# Fitting a helical minibinder to LptA

How can a pair of helices cover a protein surface where greasy side chains lie right beside charged ones? Burying hydrocarbon is usually favorable, but burying a charge without a partner is costly. The strands and loops at this site pose that problem. The target is LptA, a periplasmic lipopolysaccharide transport protein, from unclassified Xanthomonadales.

Target sequence: MKALMIKRSVFTLGLLLVATGALALKSDRDQEILVAADRSSGTLDSTELFGNVQIDQGTLKIRAEHAKVDQADGETERVVFNGSPATLQQAMDEDKGLLSGEAKKIDYLVKDKKVILTGGVVINRPRGTIKGERIVYFLDTGFVDAGVPGGRVHMTIKPKPKTATAAPTTPPTPDPH

Starting binder: SSEEAKEKLEQFLFMMDIFQEAYEDQSKKLVKEVKELLKSNGNSEEEIREKTEEFFSKMSKEYKILQKRFEEVLEAAQ

Predicted starting complex, target first:
Amino acid sequence: MKALMIKRSVFTLGLLLVATGALALKSDRDQEILVAADRSSGTLDSTELFGNVQIDQGTLKIRAEHAKVDQADGETERVVFNGSPATLQQAMDEDKGLLSGEAKKIDYLVKDKKVILTGGVVINRPRGTIKGERIVYFLDTGFVDAGVPGGRVHMTIKPKPKTATAAPTTPPTPDPH
Amino acid sequence: SSEEAKEKLEQFLFMMDIFQEAYEDQSKKLVKEVKELLKSNGNSEEEIREKTEEFFSKMSKEYKILQKRFEEVLEAAQ
Repeated sequence: MKALMIKRSVFTLGLLLVATGALALKSDRDQEILVAADRSSGTLDSTELFGNVQIDQGTLKIRAEHAKVDQADGETERVVFNGSPATLQQAMDEDKGLLSGEAKKIDYLVKDKKVILTGGVVINRPRGTIKGERIVYFLDTGFVDAGVPGGRVHMTIKPKPKTATAAPTTPPTPDPH
Repeated sequence: SSEEAKEKLEQFLFMMDIFQEAYEDQSKKLVKEVKELLKSNGNSEEEIREKTEEFFSKMSKEYKILQKRFEEVLEAAQ
């Protein structure tokens, strides 16, 4: 009984662990969606974009040959990009650099704040590269779900640079003179 | 199979590492936002509650994904 209670206490404490290092991310989802394409056609709730499709929202930048924009009540709900490949870019925290990715299809679920990449997926992060056939990226947290049923995923992981080499930074310079 | 289970475990461990980064980053953002709200006015309780609930909702969704991926490791190991 007491051992079980200790395990639960440790688990809860571990979930609340806060560490230092990362700066606040910009919130791309709160930014205006900027759209450019060579041609468009549409219906009441659906717009198709053709040729050199460019969609920007804050630091999120998606490029494709084609996109379909689905709207409800004047709000963009979903954008599906297709390309050979379609590409995506987002600035991560200042210390974490740039995330970039490519796939045959990029499915941006705006309300869910997630991007589903499908077909020959490559995602490059400063801490590693992920390759697979279907990968889900969460815009507001930076989380990646790389589990694709029946598919293989290849990953490269670099060690975290901070705590394993945590010699103190040099103290302030000594007094001059 | 053993090989499939090993591959899924490696994938799971990679996802765990990314989740730790996301949790760390999002918890720091929450603390910063709450501190700013406490400075900006004397009655920000509702906004603090909303931001805290959003944080736990996001992290809970990702945690459930991790649980599912680990169950798939166990299933592959049979």

None of these binders has been made or tested; all structures and outcomes are computed.

Each round makes substitutions in the parent, the best design so far. Residues cited with numbers up to 78 belong to the binder, and those with higher numbers to the target.

## Round 1

I18, in helix 1, rests against target R125, F143 and V144. I65, in helix 2, meets F138, F143 and D145. Does I18->F + I65->L improve predicted binding?

No, it is a regression, and the parent stays. F18 keeps the same partners, but the binder shifts, L65 loses D145, and K58 leaves target T141. Both new residues are hydrophobic, so shape is the likely problem.

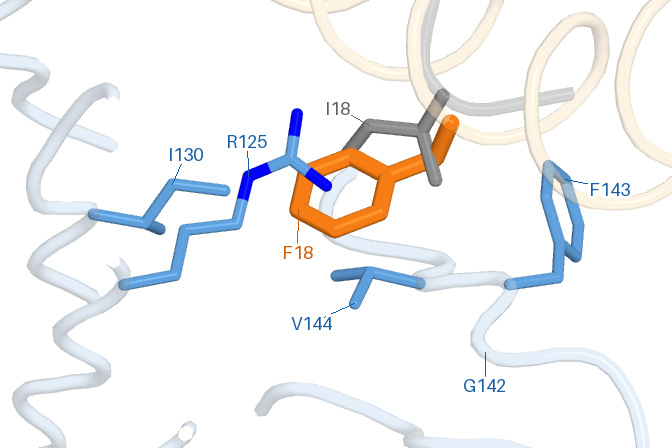
I18->F near target R125, F143 and V144, with the old side chain gray, the new one orange and target residues blue. These views use one predicted model apiece and draw its polar contacts as dashes; the description keeps to bonds found in a majority of the models.

## Round 2

K28, in helix 1, has no steady partner, while I65 lies against target F138, F143 and D145. Does K28->L + I65->R reduce modelled binding?

Yes, sharply, and the pair is dropped. The variant cannot be placed reliably on the target. A charge beside two aromatic rings is a plausible cause, though L28 cannot be cleared.

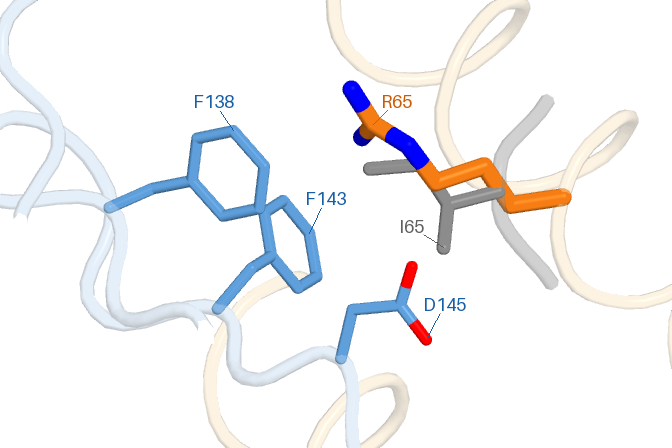
I65->R with target F138, F143 and D145.

## Round 3

E7, early in helix 1, pairs with target R152. E62, in helix 2, hydrogen-bonds to T141, touches F143 and sits near the like charge of D140. Is computed binding up, down or flat after E7->N + E62->H?

Far down, so the parent stands. No dependable arrangement of the complex emerges, which leaves no contacts to show which substitution is responsible.

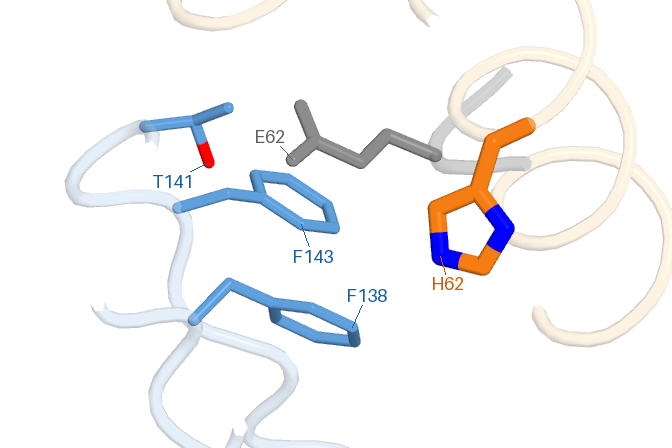
E62->H, laid onto the parent's pose, with target F138, T141 and F143.

## Round 4

I18 contacts target R125, F143 and V144. R69, in helix 2, forms a salt bridge with D145 and a hydrogen bond to the G147 backbone. Is I18->K + R69->K a predicted improvement?

No, it is a step back and is discarded. K18 loses F143 and sits near positive R125, while K69 only grazes A146 and G147. The binder shifts, parting D17 from target R127 and L66 from F143. Charge repulsion and lysine's shorter reach at 69 may both contribute.

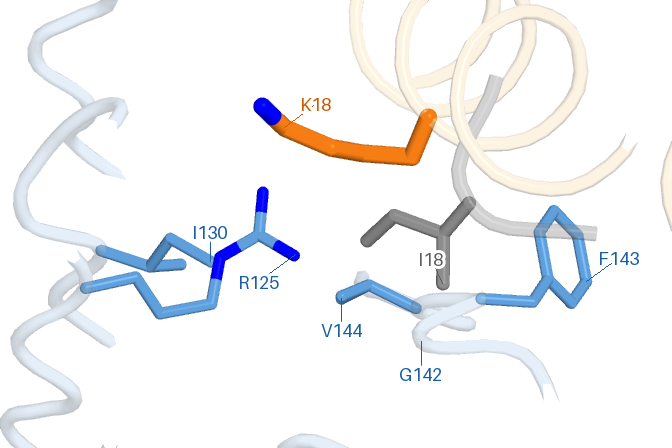
I18->K with target R125, F143 and V144.

## Round 5

In helix 1, M15 lies on target F143 and D145, and Y23 makes no lasting contact. Does M15->Q + Y23->R weaken expected binding?

Yes, greatly, and the parent remains. The model finds no convincing placement. Glutamine's polar amide may suit the F143 ring less well than methionine does, but R23 could share the blame.

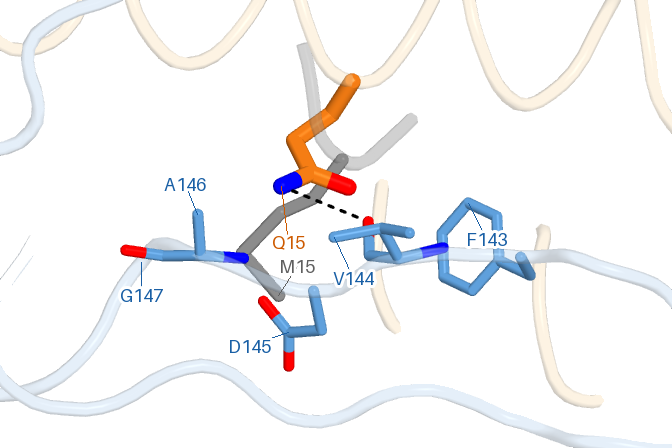
M15->Q beside target residues F143 through G147.

## Round 6

Midway along helix 1, E21 bridges target R125 and R127, and A22 touches T141. Does predicted binding rise, fall or hold after E21->L + A22->S?

It falls steeply, and neither is kept. The binder's position becomes uncertain. Leucine cannot balance two arginines, and serine favors a helix less than alanine does, so either could be at fault.

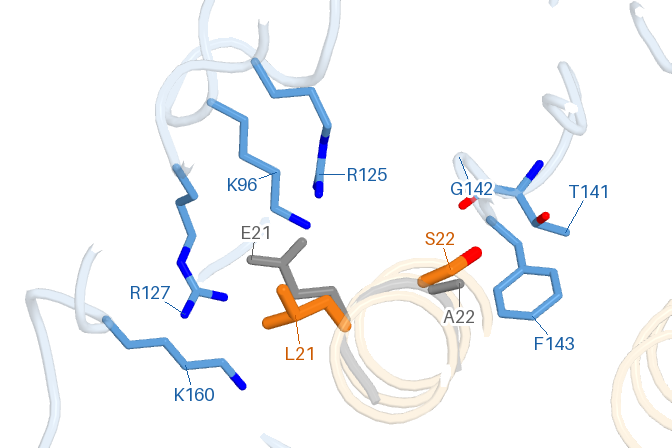
E21->L + A22->S, laid onto the parent's pose, with target R125, R127 and T141.

## Round 7

In helix 1, F14 sits against target I130, M155 and I157, while K32 has no regular partner. Does F14->L + K32->R improve modelled binding?

Yes, and this variant becomes the parent. The binder shifts, L14 reaches the same hydrophobic patch, and R32 forms a salt bridge with target E94. The gain could come from an easier fit for leucine, the added charge pair, or both.

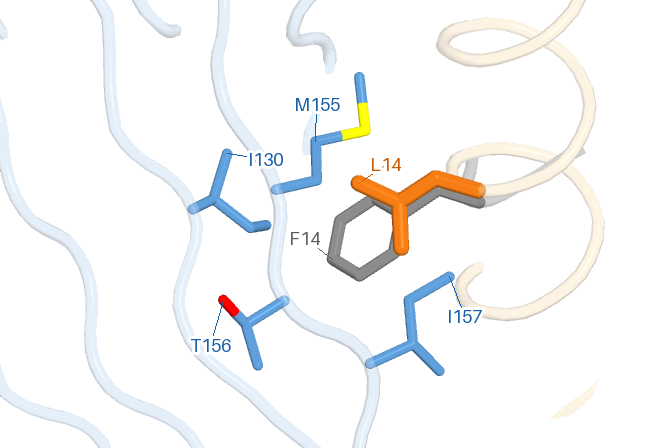
F14->L with target I130, M155 and I157.

## Round 8

A22 touches target T141, and D25, a turn further along, pairs with K96. Does A22->V + D25->N reduce computed binding?

No, it increases it, and both are carried forward. V22 spans T141, G142 and F143, while N25 gives up the salt bridge. Valine's extra methyl groups probably fill space that alanine leaves empty, although its effect is not isolated.

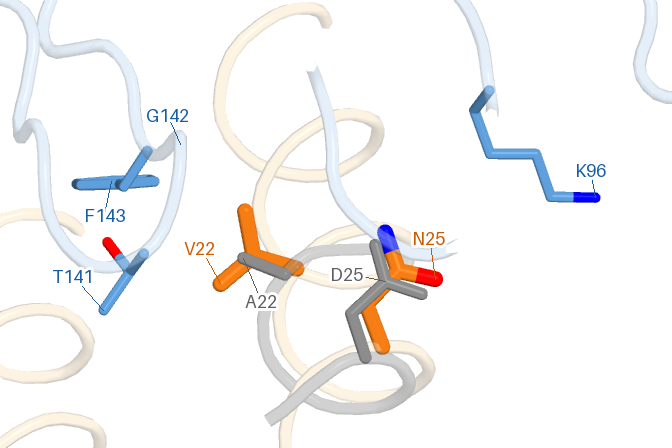
A22->V + D25->N with target K96, T141, G142 and F143.

## Round 9

In helix 2, E45 has no steady contact, and E62 meets target T141 and F143 close to negative D140. Up, down or flat: where does predicted binding go after E45->G + E62->H?

Up, giving a new parent. G45 makes no lasting contact either. H62 keeps the T141 hydrogen bond and F143 contact and adds F138. K58 gains a salt bridge with target D140, while M59 leaves T141.

Replacing an acid near D140 with a ring plausibly eases repulsion and improves packing. Round 3 includes the same histidine, so that loss may reflect E7->N or the different parent.

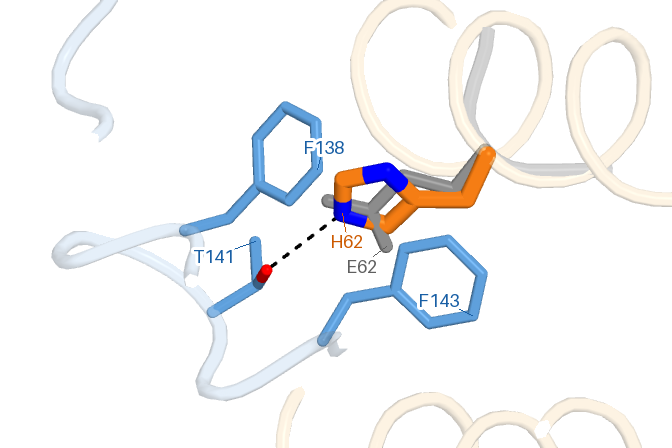
E62->H with target F138, T141 and F143.

## Round 10

Q11, in helix 1, only brushes the target around A146 and V153. R69 pairs with D145 and rests on G147. Is Q11->T + R69->Y expected to bind better?

No, worse, so the parent stays. T11 remains loosely engaged. Y69 hydrogen-bonds to D145 and the backbones of G147 and V148, but these neutral bonds may not repay the lost salt bridge.

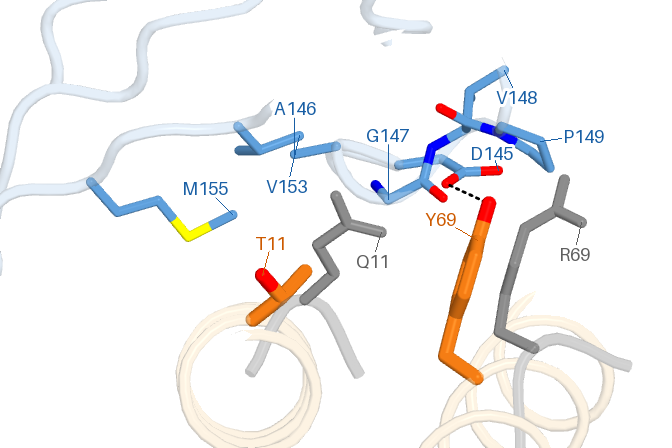
Q11->T + R69->Y with target D145, G147, V148 and V153.

## Round 11

F19, in helix 1, leans on target F143, and R69 pairs with D145. Does F19->W + R69->H lower modelled binding?

Yes, and the pair is set aside. W19 keeps F143, and H69 holds D145 by a hydrogen bond alone. Q11 gains target V153, but L66 loses F143 and K29 loses D93. Position 69 again seems to miss its charge, and bulky tryptophan may also displace L66.

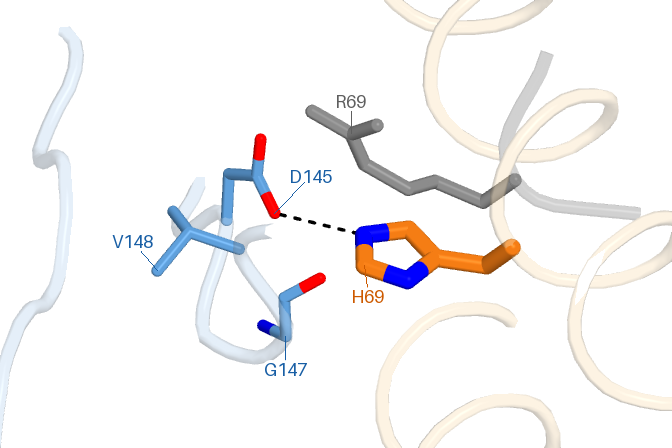
R69->H with target D145, G147 and V148.

## Round 12

E7 now only skims target R152, while K29, in helix 1, pairs with D93. Which way does computed binding move after E7->F + K29->L?

It stays about flat, and the parent is retained. F7 lies against R152, and Q11 gains a hydrogen bond to the target A146 backbone. The salt bridges from binder positions 29, 32 and 58 disappear. Gains and losses may roughly cancel.

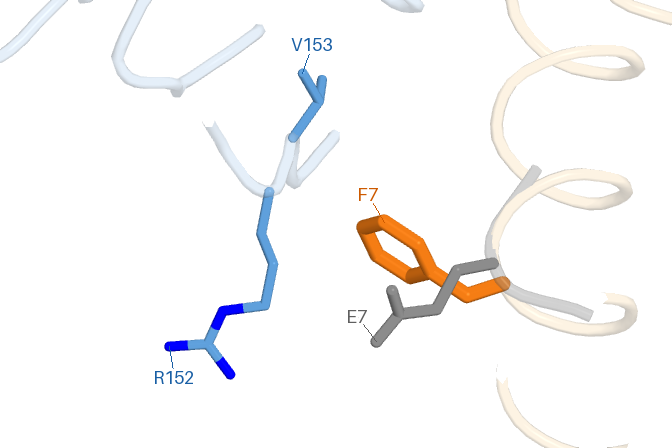
E7->F with target R152 and V153.

## Round 13

E24, in helix 1, pairs with target K160, and E50, in helix 2, has no steady partner. Does E24->I + E50->I improve predicted binding?

No, it is neither clearly better nor worse, and the parent stands. Neither isoleucine engages the target, while R69 regains its hydrogen bond to the G147 backbone. The bridge to loop residue K160 appears dispensable.

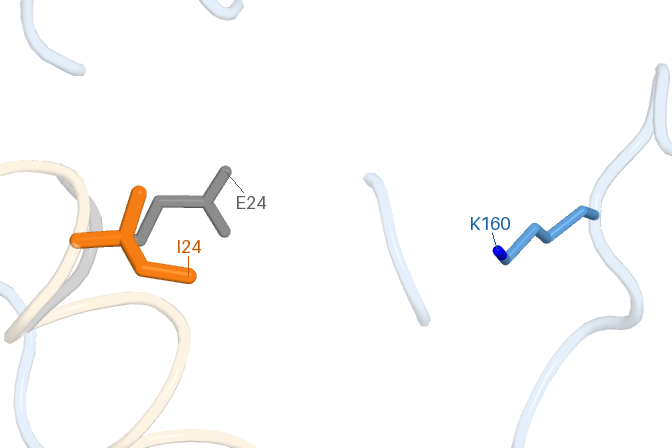
E24->I with target K160.

## Round 14

Q11 lightly touches the target near A146 and V153, and K29 pairs with D93. Does Q11->F + K29->Y reduce expected binding?

Yes, so neither is adopted. F11 settles against A146, V153 and M155, but Y29 scarcely reaches D93 and E94. M15 loses target A146, and K58 loses its bridge to D140. The new packing apparently fails to cover these losses.

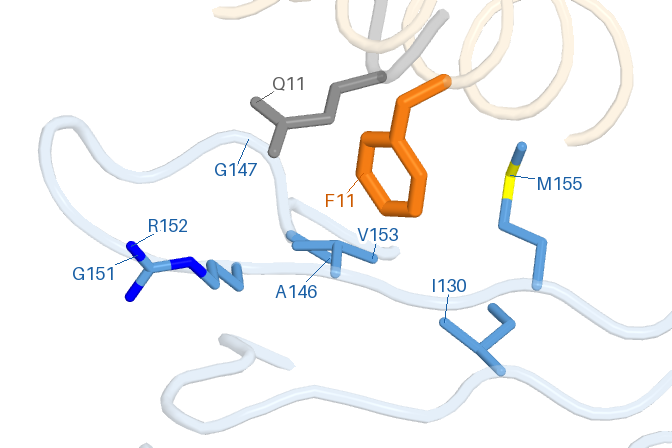
Q11->F with target A146, V153 and M155.

## Round 15

M15 covers target F143, D145 and A146, and I65 meets F138, F143 and D145. Is modelled binding up, down or flat after M15->F + I65->R?

Far down, and the variant is dropped. F15 leaves F143 and contacts V144, D145, V153 and M155. R65 keeps its neighbors and adds a salt bridge to D145, while R69 loses G147.

The contacts alone do not explain so large a fall. Both variants carrying R65 fare very poorly, which suggests a cost for burying charge here.

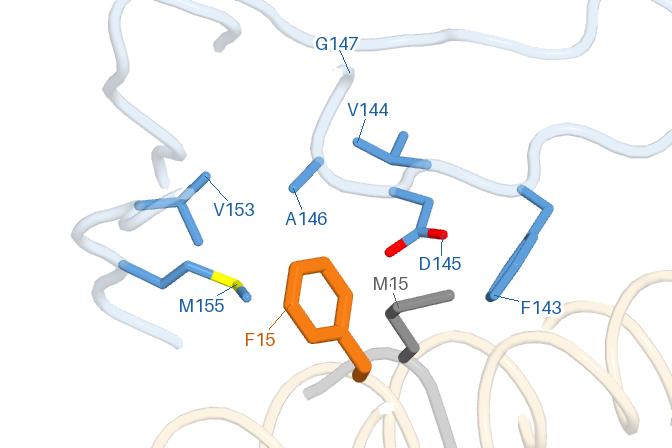
M15->F with target F143, V144, D145, V153 and M155.

## Round 16

L14 rests on target M155 and I157, and M15 on F143, D145 and A146. Does L14->M + M15->Q represent a computed improvement?

No, a regression, and the parent remains. M14 keeps only I157, Q15 trades its packing for a hydrogen bond to the V144 backbone, and K29 loses target D93. Reduced hydrophobic coverage is a likely cause.

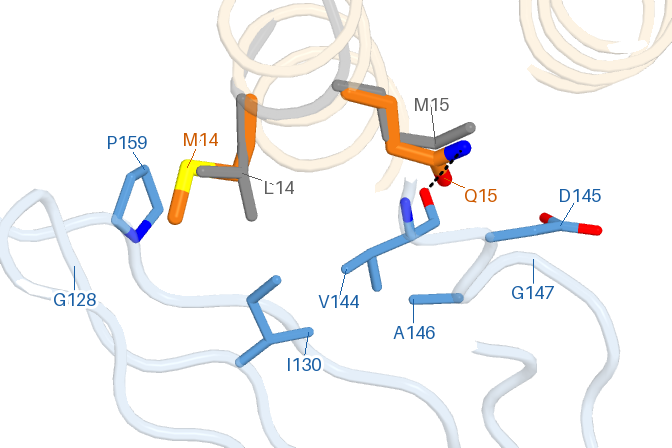
L14->M + M15->Q, with the parent laid onto the new pose, near target I130, V144 and D145.

## Round 17

L14 contacts target M155 and I157, while N25 just grazes K96. Does L14->M + N25->Q weaken predicted binding?

No, it roughly holds, and the parent is kept. M14 rests on M155, and Q25 brushes K96 and T141. Methionine seems tolerable at 14, which points to M15->Q as the main liability in round 16.

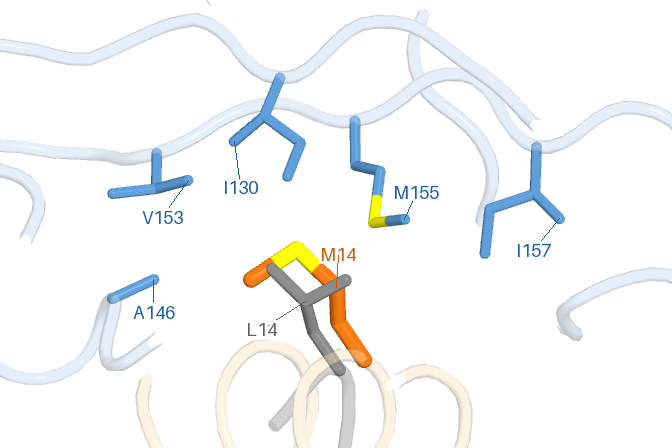
L14->M with target I130, M155 and I157.

## Round 18

V22 covers target T141, G142 and F143. K58, in helix 2, touches T141 and pairs with D140. Does expected binding rise, fall or hold after V22->P + K58->Q?

It falls a long way, and both are rejected. P22 loses T141, and Q58 offers D140 only a hydrogen bond. M59 gains target F143, but I18 loses it, and the bridges from E21 to R127 and K29 to D93 break. Proline lacks a backbone NH and may distort helix 1, with the lost charge perhaps adding to the cost.

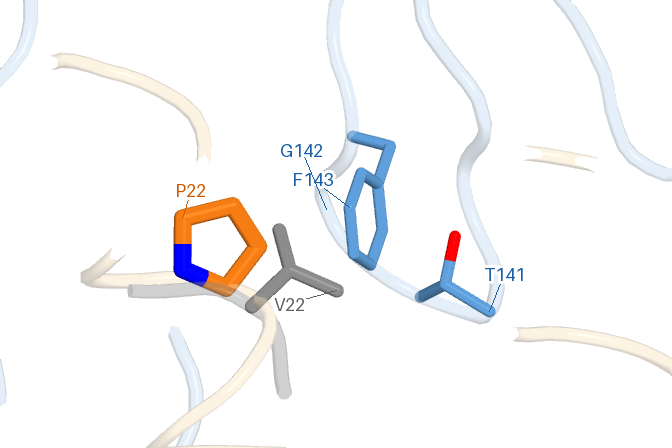
V22->P with target T141, G142 and F143.

## What this target wants

The best design comes from round 9 and is predicted to be far better than the start. It carries F14->L + A22->V + D25->N + K32->R + E45->G + E62->H.

Final binder: SSEEAKEKLEQFLLMMDIFQEVYENQSKKLVREVKELLKSNGNSGEEIREKTEEFFSKMSKHYKILQKRFEEVLEAAQ

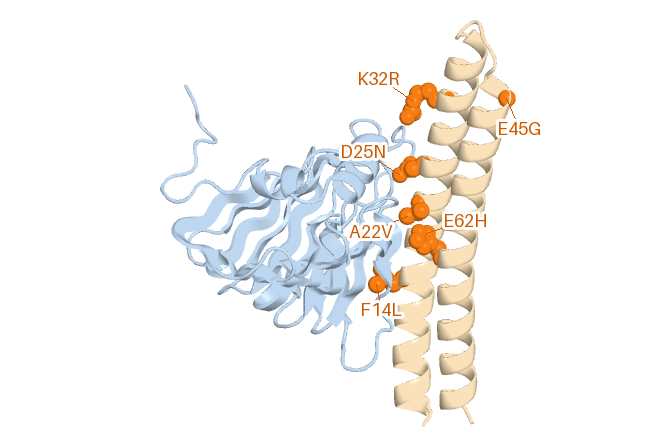
The final complex, with the target pale blue, the binder pale orange and side chains that differ from the start as orange spheres.

The predictions favor hydrophobic cover around target F143, supplied by binder M15, I18, F19, V22, I65 and L66. Leucine or methionine at 14 suits the nearby M155 patch, and histidine at 62 combines aromatic packing with a hydrogen bond to T141.

Around that core, they favor complementary charges: binder E21 for target R125 and R127, R69 for D145, K58 for D140, and K29 and R32 for D93 and E94. The bridge from E24 seems optional.

Because the substitutions come in pairs, individual preferences remain inferences. The predictions argue against charge at 18 or 65, a polar residue at 15, proline at 22, and replacing arginine at 69. Variants with larger aromatics at 11, 15, 18 or 19 also fare worse, so this surface appears to reward fit more than bulk.